The target is a DUF1488 domain-containing protein from Stappiaceae.

Target sequence (residues written without a prefix): MALNFPNQSRSFDPGRQSIRFTGYDGVFEISVFVQVDLLRRVTDKPMSDETLCLAAFDGMRKKVEGHVSKAYSRRRGATLILTADDIK

Starting antibody Fv (H: heavy, L: light, each numbered sequentially): VH: QVQLQQSGPRLVRPSQTLSLTCAISGDSIGVVLTLYSWIRQSPSRGLEWLGRTSTDEYSKNEYAVSVKSRITVNPDTSRNQFTLQLNSVTPEDTALYYCARFEMDSDGELTIYWGQGTLVTVSS VL: QSALTQPASVSGSPGQSITISCTGTSSNIGLTDYVTWYQQHPDKAPKVLLYYVSNRASGVSSRFSGSKSGNTASLTISGLQAEDQADYHCSSLDGNIKLVFGGGTKLTVL

Modelled complex:
């Protein structure tokens, strides 16, 4: 039901222009993508390059994890792409 | 229907490597929301999870602490199978070995498909 | 030593209810709701009865129910029947998403 996030790694996916990280539904690994454009709308931190995008995500990761868990309960799958509706 | 068929030796000498293979039929090993595990069972220790793998490019294998230094589990997508290698076995590794496919459906239900089991004896 | 503690055996008469406990720690059963119960008849692989503490697998009778309080999960079988005689196992996850099992419980139906 709820996702767990014991793996604190994350990466930038240039093809999706997103930050990718991992949640777990039990033993099952769920890939989560958060578009950089979405993060820019909700943070005051600079996000002008990949390193800054990752740093900004790190600062709000716990909030993002909360939104992801809520969105996942509505739509299960191996991949979750966080949308603006998921944040509001 | 998904079926798992195990193969490998039933008798292994101490200090050798135990190698088992699990072939999947009825579905691809590469299906999303699936994991592949080795689990063993003995009278003295009951069920013991050894480790897991998947074909997801972002996934990392996980292994039980008790065997972490000696174990490798790998998928082989070209043969639709996955393997166990357990190095430096001792008589304490004598057990009934199962391969298993863990699967989650769209409703979140867990299904486990088990191989037939391979009783492996470690003895000189 | 199993990571989770189960009674070695329990018994009951047909029609009675029994409960099998599975006790872990705050690092496994107390940490997540990923608790799975299995039934295993002789010479067969285990089969999933319950997952996520209390969800019944497809085809599993409503006589099987599960709960969790603190570090202890419980499987309750009501209306015992002869075919319920089997070994019962529990499993959970630790904080590193590693599967851990209980030692198993032999249920005898007398």
């Amino acid at each position: 039901m709820a996702l767990n996030f014991p793996n604190q790694s994350r990466s930038f996916d240039p093809g999706r222009q997103s930050i990718r990280f991992t949640g777990y539904d039990g033993v099952f690994e769920i890939s989560v993508f958060v578009q950089v454009d979405l993060l820019r709308r909700v943070t005051d931190k600079p996000m002008s390059d990949e390193t800054l995008c990752l740093a900004a995500f790190d600062g709000m990761r716990k909030k993002v994890e909360g939104h992801v868990s809520k969105a996942y309960s509505r739509r299960r799958g191996a991949t979750l792409i966080l949308t603006a509706d998921d944040i509001k | 229907q998904v079926q798992l068929q195990q193969s490998g030796p039933r008798l292994v000498r101490p200090s050798q490597t135990l190698s088992l293979t699990c072939a999947i039929s009825g579905d691809s090993i590469g299906v999303v929301l699936t994991l592949y595990s080795w689990i063993r069972q003995s009278p003295s220790r009951g069920l013991e999870w050894l480790g897991r793998t998947s074909t997801d490019e972002y996934s990392k294998n996980e292994y039980a602490v008790s065997v972490k230094s000696r174990i490798t589990v790998n998928p082989d997508t070209s043969r639709n199978q996955f393997t166990l290698q357990l190095n430096s076995v001792t008589p304490e590794d004598t057990a009934l070995y199962y391969c298993a496919r863990f699967e989650m459906d769209s409703d979140g239900e867990l299904t486990i498909y088990w191989g037939q089991g391979t009783l492996v004896t470690v003895s000189s | 030593q199993s990571a989770l503690t189960q009674p070695a055996s329990v018994s009951g008469s047909p029609g009675q209810s029994i409960t099998i406990s599975c006790t872990g720690t705050s690092s496994n059963i107390g940490l997540t709701d990923y608790v799975t119960w299995y039934q295993q008849h002789p010479d067969k692989a285990p089969k999933v009865l319950l997952y996520y503490v209390s969800n019944r697998a497809s085809g599993v009778s409503s006589r099987f129910s599960g709960s969790k309080s603190g570090n202890t999960a419980s499987l309750t079988i009501s209306g015992l029947q002869a075919e319920d005689q089997a070994d019962y196992h529990c499993s959970s996850l630790d904080g590193n998403i590693k599967l851990v099992f209980g030692g198993g419980t032999k249920l005898t139906v007398l």

All structures and binding effects here are predictions, and experiments could turn out differently.

## Step 1: L:Y34→R

L:Y34, in CDR-L1, rests against the target's G26 and V27. With arginine there, predicted affinity falls sharply, and the starting design remains the parent sequence. The variant has no reliable modelled pose, but a flexible, charged side chain is probably a poor replacement for a ring covering an uncharged turn.

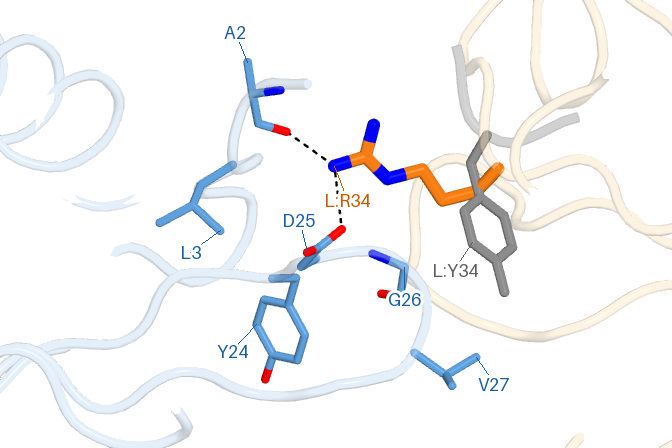
L:Y34→R beside target G26 and V27, with the old side chain gray, the new one orange and target residues blue. Dashes in these pictures mark polar contacts in a single prediction; the text counts only contacts that most of the models share.

## Step 2: H:L35→Y/H:R52→Q/H:S106→A

H:L35 in CDR-H1 contacts V27 and F28, while H:R52 in CDR-H2 grazes V27 and H:S106 in CDR-H3 grazes R76. Computed binding goes down a long way, and the set is dropped. No trustworthy complex emerges. Tyrosine may be too bulky beside V27 and F28, though the other substitutions could also be responsible.

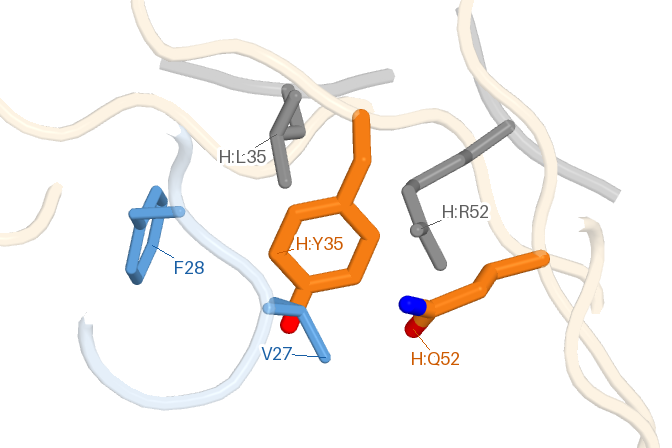
H:L35→Y/H:R52→Q near target V27 and F28.

## Step 3: H:F102→Y/H:M104→R

Both CDR-H3 residues lie against F28, and H:M104 also meets D25. The pair is predicted to weaken binding, so the parent sequence stands. Although arginine could in principle pair with D25, the pose is too uncertain to tell. Adding polar groups around the F28 ring plausibly spoils a hydrophobic contact.

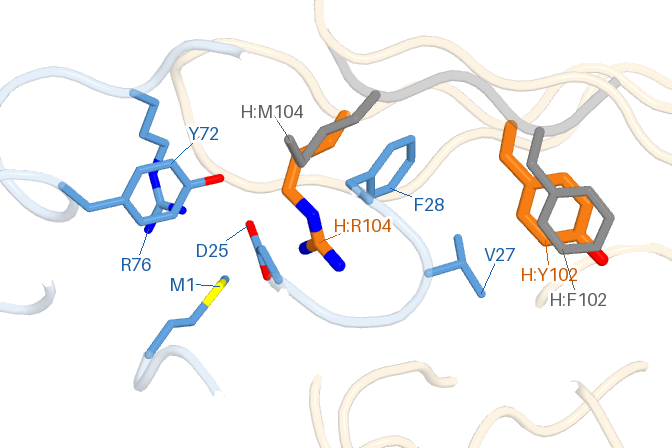
H:F102→Y/H:M104→R with target D25 and F28.

## Step 4: H:Y58→W

In CDR-H2, H:Y58 leans on R20. Predicted affinity is about the same with tryptophan, and tyrosine stays. The larger ring keeps R20 and also reaches the target's F33, suggesting that either aromatic serves and the extra surface adds little.

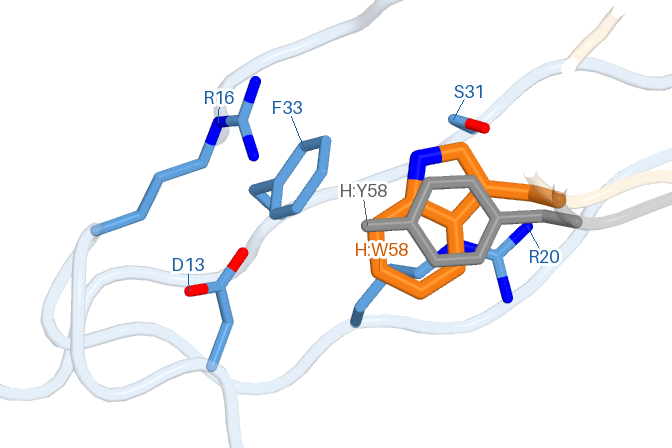
H:Y58→W beside target R20 and F33.

## Step 5: H:L33→T/H:R52→W/H:M104→F

H:L33 in CDR-H1 covers G77 and A78, H:R52 just reaches V27, and H:M104 contacts D25 and F28. This combination is computed to be strongly unfavorable and is set aside. Its contacts cannot be assigned with confidence. Lost hydrophobic reach at H:33 and crowding by the new rings are both possible causes.

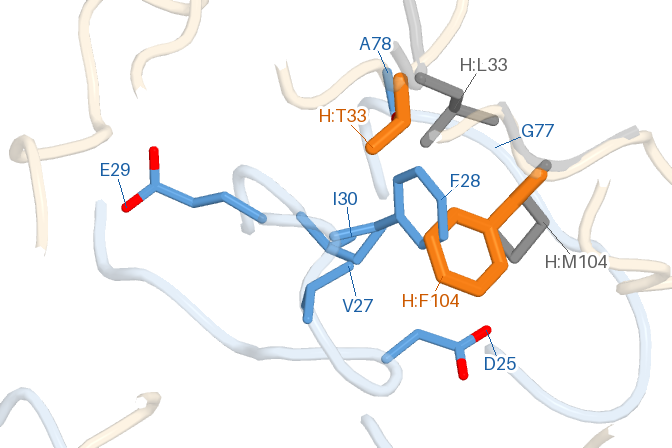
H:L33→T/H:M104→F overlaid on the parent pose, with target D25, F28, G77 and A78.

## Step 6: H:E103→W/H:G108→Q/L:Y52→K

In CDR-H3, H:E103 brushes F28 and H:G108 brushes R76. L:Y52 in CDR-L2 hydrogen-bonds to D25 and to the backbone of M1 and G26. Predicted affinity falls steeply, leaving the parent sequence in place. The variant cannot be placed reliably on the target. Losing the tyrosine's hydrogen bonds is the obvious suspect, but that substitution is not tested alone.

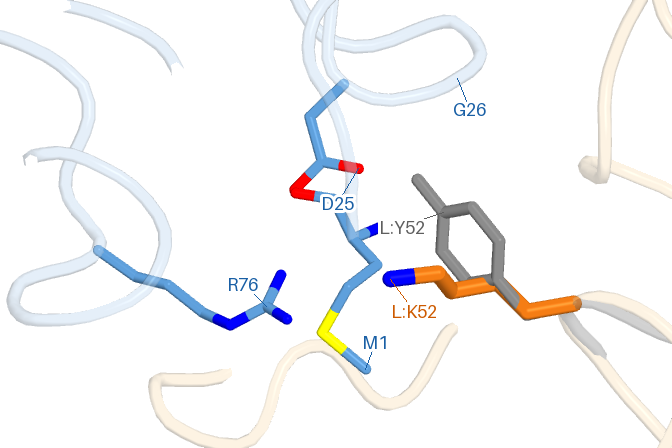
L:Y52→K overlaid on the parent pose, near target M1, D25 and G26.

## Step 7: H:L33→F

H:L33 sits against the target loop at G77 and A78. Phenylalanine leaves computed binding essentially level and is not adopted. The ring keeps those contacts and extends to F28 and I30, so there seems to be room for a larger hydrophobe, without a clear reward.

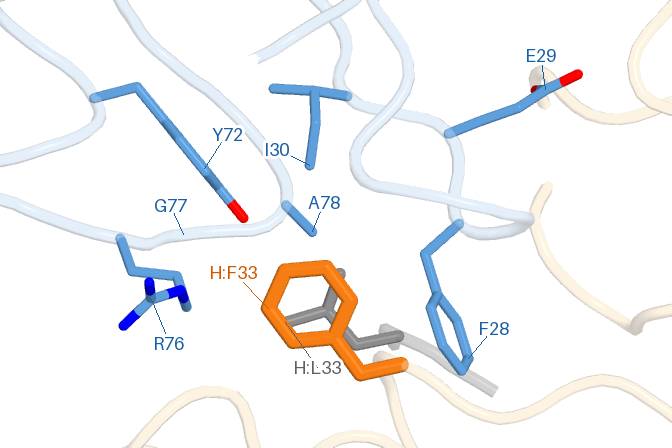
H:L33→F among target F28, I30, G77 and A78.

## Step 8: H:D56→S/H:D107→G/H:T111→I

H:D56 in CDR-H2 holds its negative charge close to that of E29. In CDR-H3, H:D107 skims R76 and H:T111 has no lasting target contact. Computed binding goes up, and this becomes the parent sequence.

None of the new residues touches the target consistently, and the hydrogen bond from H:S59 to E29 is lost. Relief of repulsion with E29 is the likeliest explanation, since removing a like charge can help without creating a contact. The CDR-H3 substitutions may also contribute.

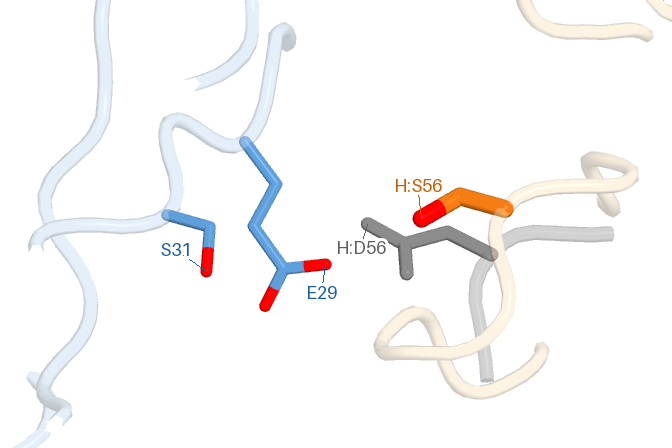
H:D56→S near target E29 and S31.

## Step 9: H:L35→S

H:L35 makes nonpolar contact with V27 and F28. Serine is predicted to strengthen binding and is carried forward. It still touches both residues and adds a hydrogen bond to the V27 backbone.

Elsewhere, H:L33 gains F28 and I30, and H:S54 bonds to E29. Meanwhile L:Y34 and L:I97 lose V27, and L:Y52 loses its bond to G26. The small side chain seems to let the target settle differently, so the benefit may come from that shift as well as from its hydroxyl.

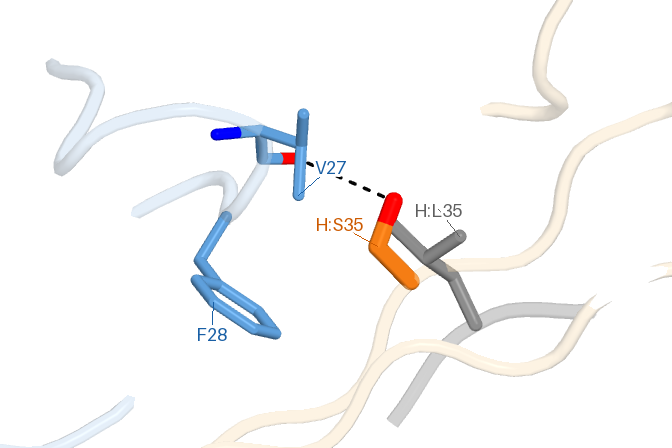
H:L35→S beside target V27 and F28.

## Step 10: H:S56→N/H:F102→G/L:I97→L

H:S56 lightly touches R20, E29 and S31, and H:F102 presses against V27 and F28. L:I97 in CDR-L3 contacts N4, P6 and Y24. Together the substitutions are predicted to weaken binding greatly, and none is kept. There is no dependable pose to inspect. Glycine removes a whole ring from beside F28 and loosens the loop, which probably matters most, although its effect is not isolated.

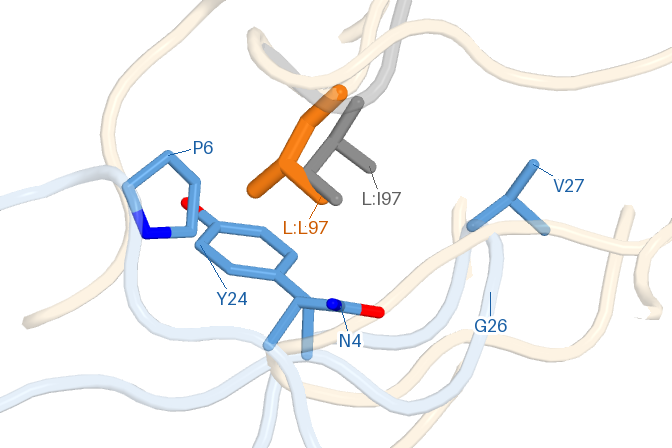
L:I97→L overlaid on the parent pose, with target N4, P6 and Y24.

## Step 11: H:E57→W/L:I97→L

H:E57 in CDR-H2 has no stable target partner, whereas L:I97 lies against N4, P6 and Y24. Predicted affinity falls, so the parent sequence is retained.

The tryptophan reaches R20, and the leucine keeps P6 and Y24 but loses N4. H:V32 gains A78, H:R52 gains V27, and H:S56 bonds to E29. However, H:S35 loses its backbone hydrogen bond to V27, and H:L33 leaves F28 and I30. These losses may outweigh the gains, and either substitution could be behind them.

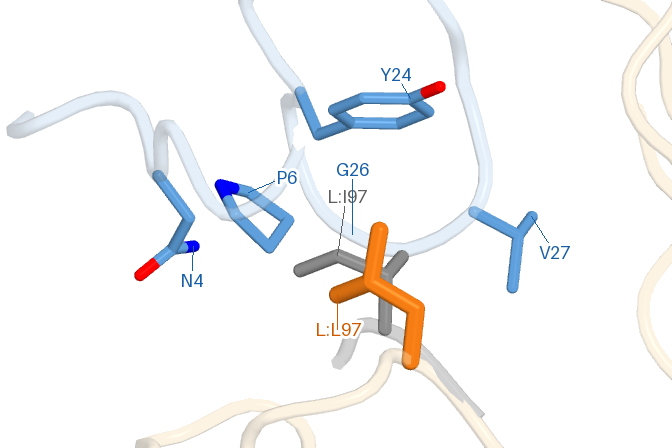
L:I97→L beside target N4, P6 and Y24.

## Step 12: H:G108→V

H:G108 makes only glancing contact with R76. Computed binding hardly moves, and glycine stays. Valine finds no steady partner, consistent with a peripheral position. H:L33 loses F28, I30 and G77, perhaps offset by H:V32 meeting A78 and by hydrogen bonds from H:S56 to E29 and from the H:Y58 backbone to N7.

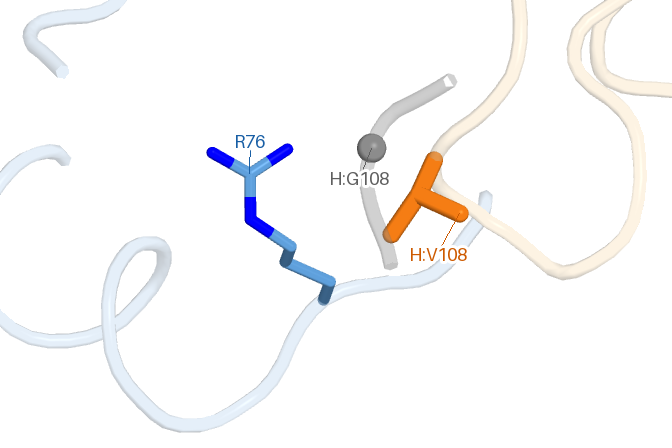
H:G108→V near target R76.

## Step 13: H:S35→L/H:S54→K

H:S35 touches V27 and F28 and bonds to the V27 backbone, while H:S54 in CDR-H2 bonds to E29. The pair is computed to be favorable and enters the parent sequence.

The restored leucine contacts V27 and F28, L:Y34 regains V27, and L:Y52 again bonds to the G26 backbone. H:F102 loses V27, and H:S59 loses hydrogen bonds to T22 and E29. Lysine has no persistent contact, so the contacts alone do not explain the gain. Since serine outranks leucine in step 9, lysine may be helping through longer-range attraction to E29, or the two substitutions may depend on each other.

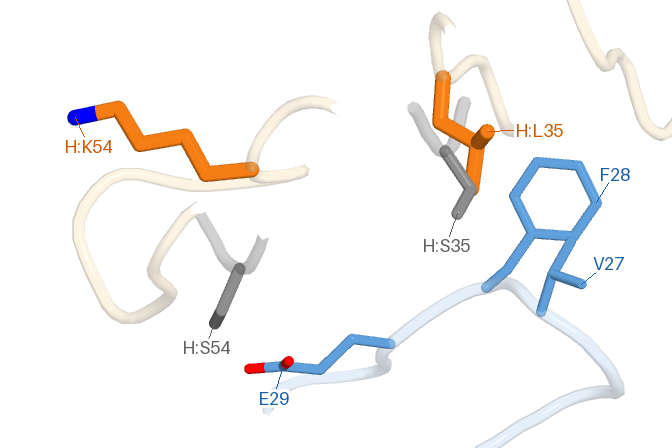
H:S35→L/H:S54→K with target V27, F28 and E29.

## Step 14: H:G107→D

H:G107 sits at the edge of contact with R76. Restoring aspartate leaves predicted affinity about unchanged, and glycine is retained. Aspartate also only grazes R76, despite their opposite charges. This suggests that the gain in step 8 owes little to H:107.

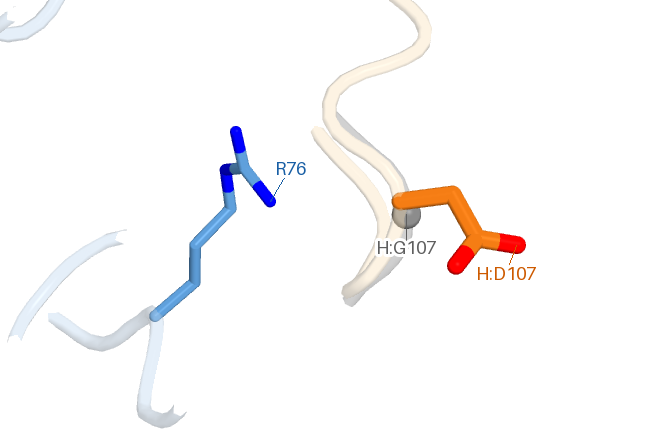
H:G107→D near target R76.

## Step 15: H:Y58→M/H:F102→M/H:G108→E

H:Y58 now hydrogen-bonds to R16 and rests on R20 and F33. H:F102 contacts F28, and H:G108 brushes M1 and R76. Computed binding goes down heavily, and the set is discarded. With no credible pose the cause is uncertain, but methionine supplies neither a flat ring nor tyrosine's hydroxyl, so losing the aromatics is a reasonable guess.

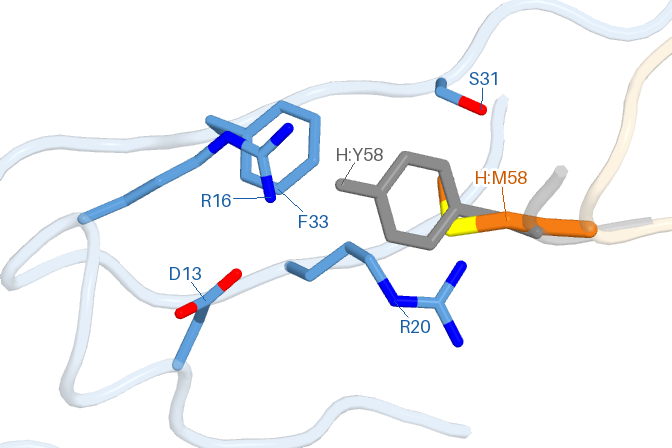
H:Y58→M among target R16, R20 and F33.

## The resulting design and the target's preferences

The best variant is the one from step 13, which differs from the start by H:S54→K/H:D56→S/H:D107→G/H:T111→I. Its predicted binding is far stronger than the starting design's, and its interface is modelled with moderate confidence.

Final sequence: VH: QVQLQQSGPRLVRPSQTLSLTCAISGDSIGVVLTLYSWIRQSPSRGLEWLGRTKTSEYSKNEYAVSVKSRITVNPDTSRNQFTLQLNSVTPEDTALYYCARFEMDSGGELIIYWGQGTLVTVSS VL: QSALTQPASVSGSPGQSITISCTGTSSNIGLTDYVTWYQQHPDKAPKVLLYYVSNRASGVSSRFSGSKSGNTASLTISGLQAEDQADYHCSSLDGNIKLVFGGGTKLTVL

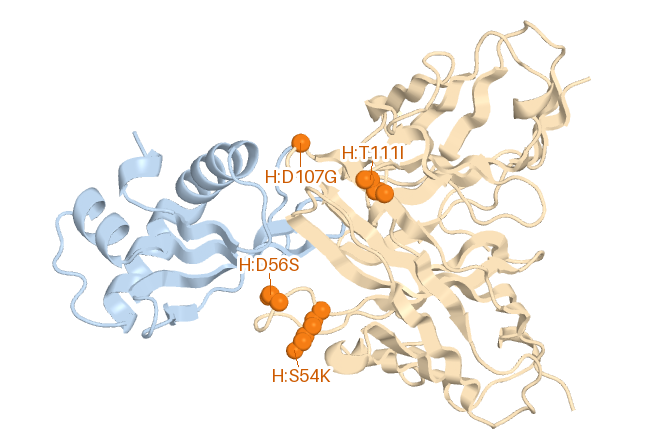
The whole final complex, with the target pale blue, the binder pale orange and side chains that differ from the start as orange spheres.

The predictions favor a largely hydrophobic grip on the target's D25 to F28 segment. H:L33, H:L35, H:F102 and H:M104 surround F28, while L:Y34 covers G26 and V27, helped by L:L93 at G26. L:Y52 supplies hydrogen bonds to D25 and the G26 backbone. On the flanks, L:I97 offers a nonpolar surface to P6 and Y24, and H:58 accepts tyrosine or tryptophan against R20. H:33 takes leucine or phenylalanine, and H:35 can be leucine or serine, with the preference possibly depending on H:54.

Near E29, whose backbone bonds to H:T55, the favored designs carry a neutral H:56 and a neutral or positive H:54. H:107 and H:108 appear indifferent to the single substitutions tried.

The clearest thing to avoid is arginine at L:34. Combined substitutions also argue, less directly, against an acid at H:56, a bulky ring at H:35, and replacing H:F102, H:M104 or L:Y52. Larger side chains that merely add contacts bring no dependable gain in predicted affinity.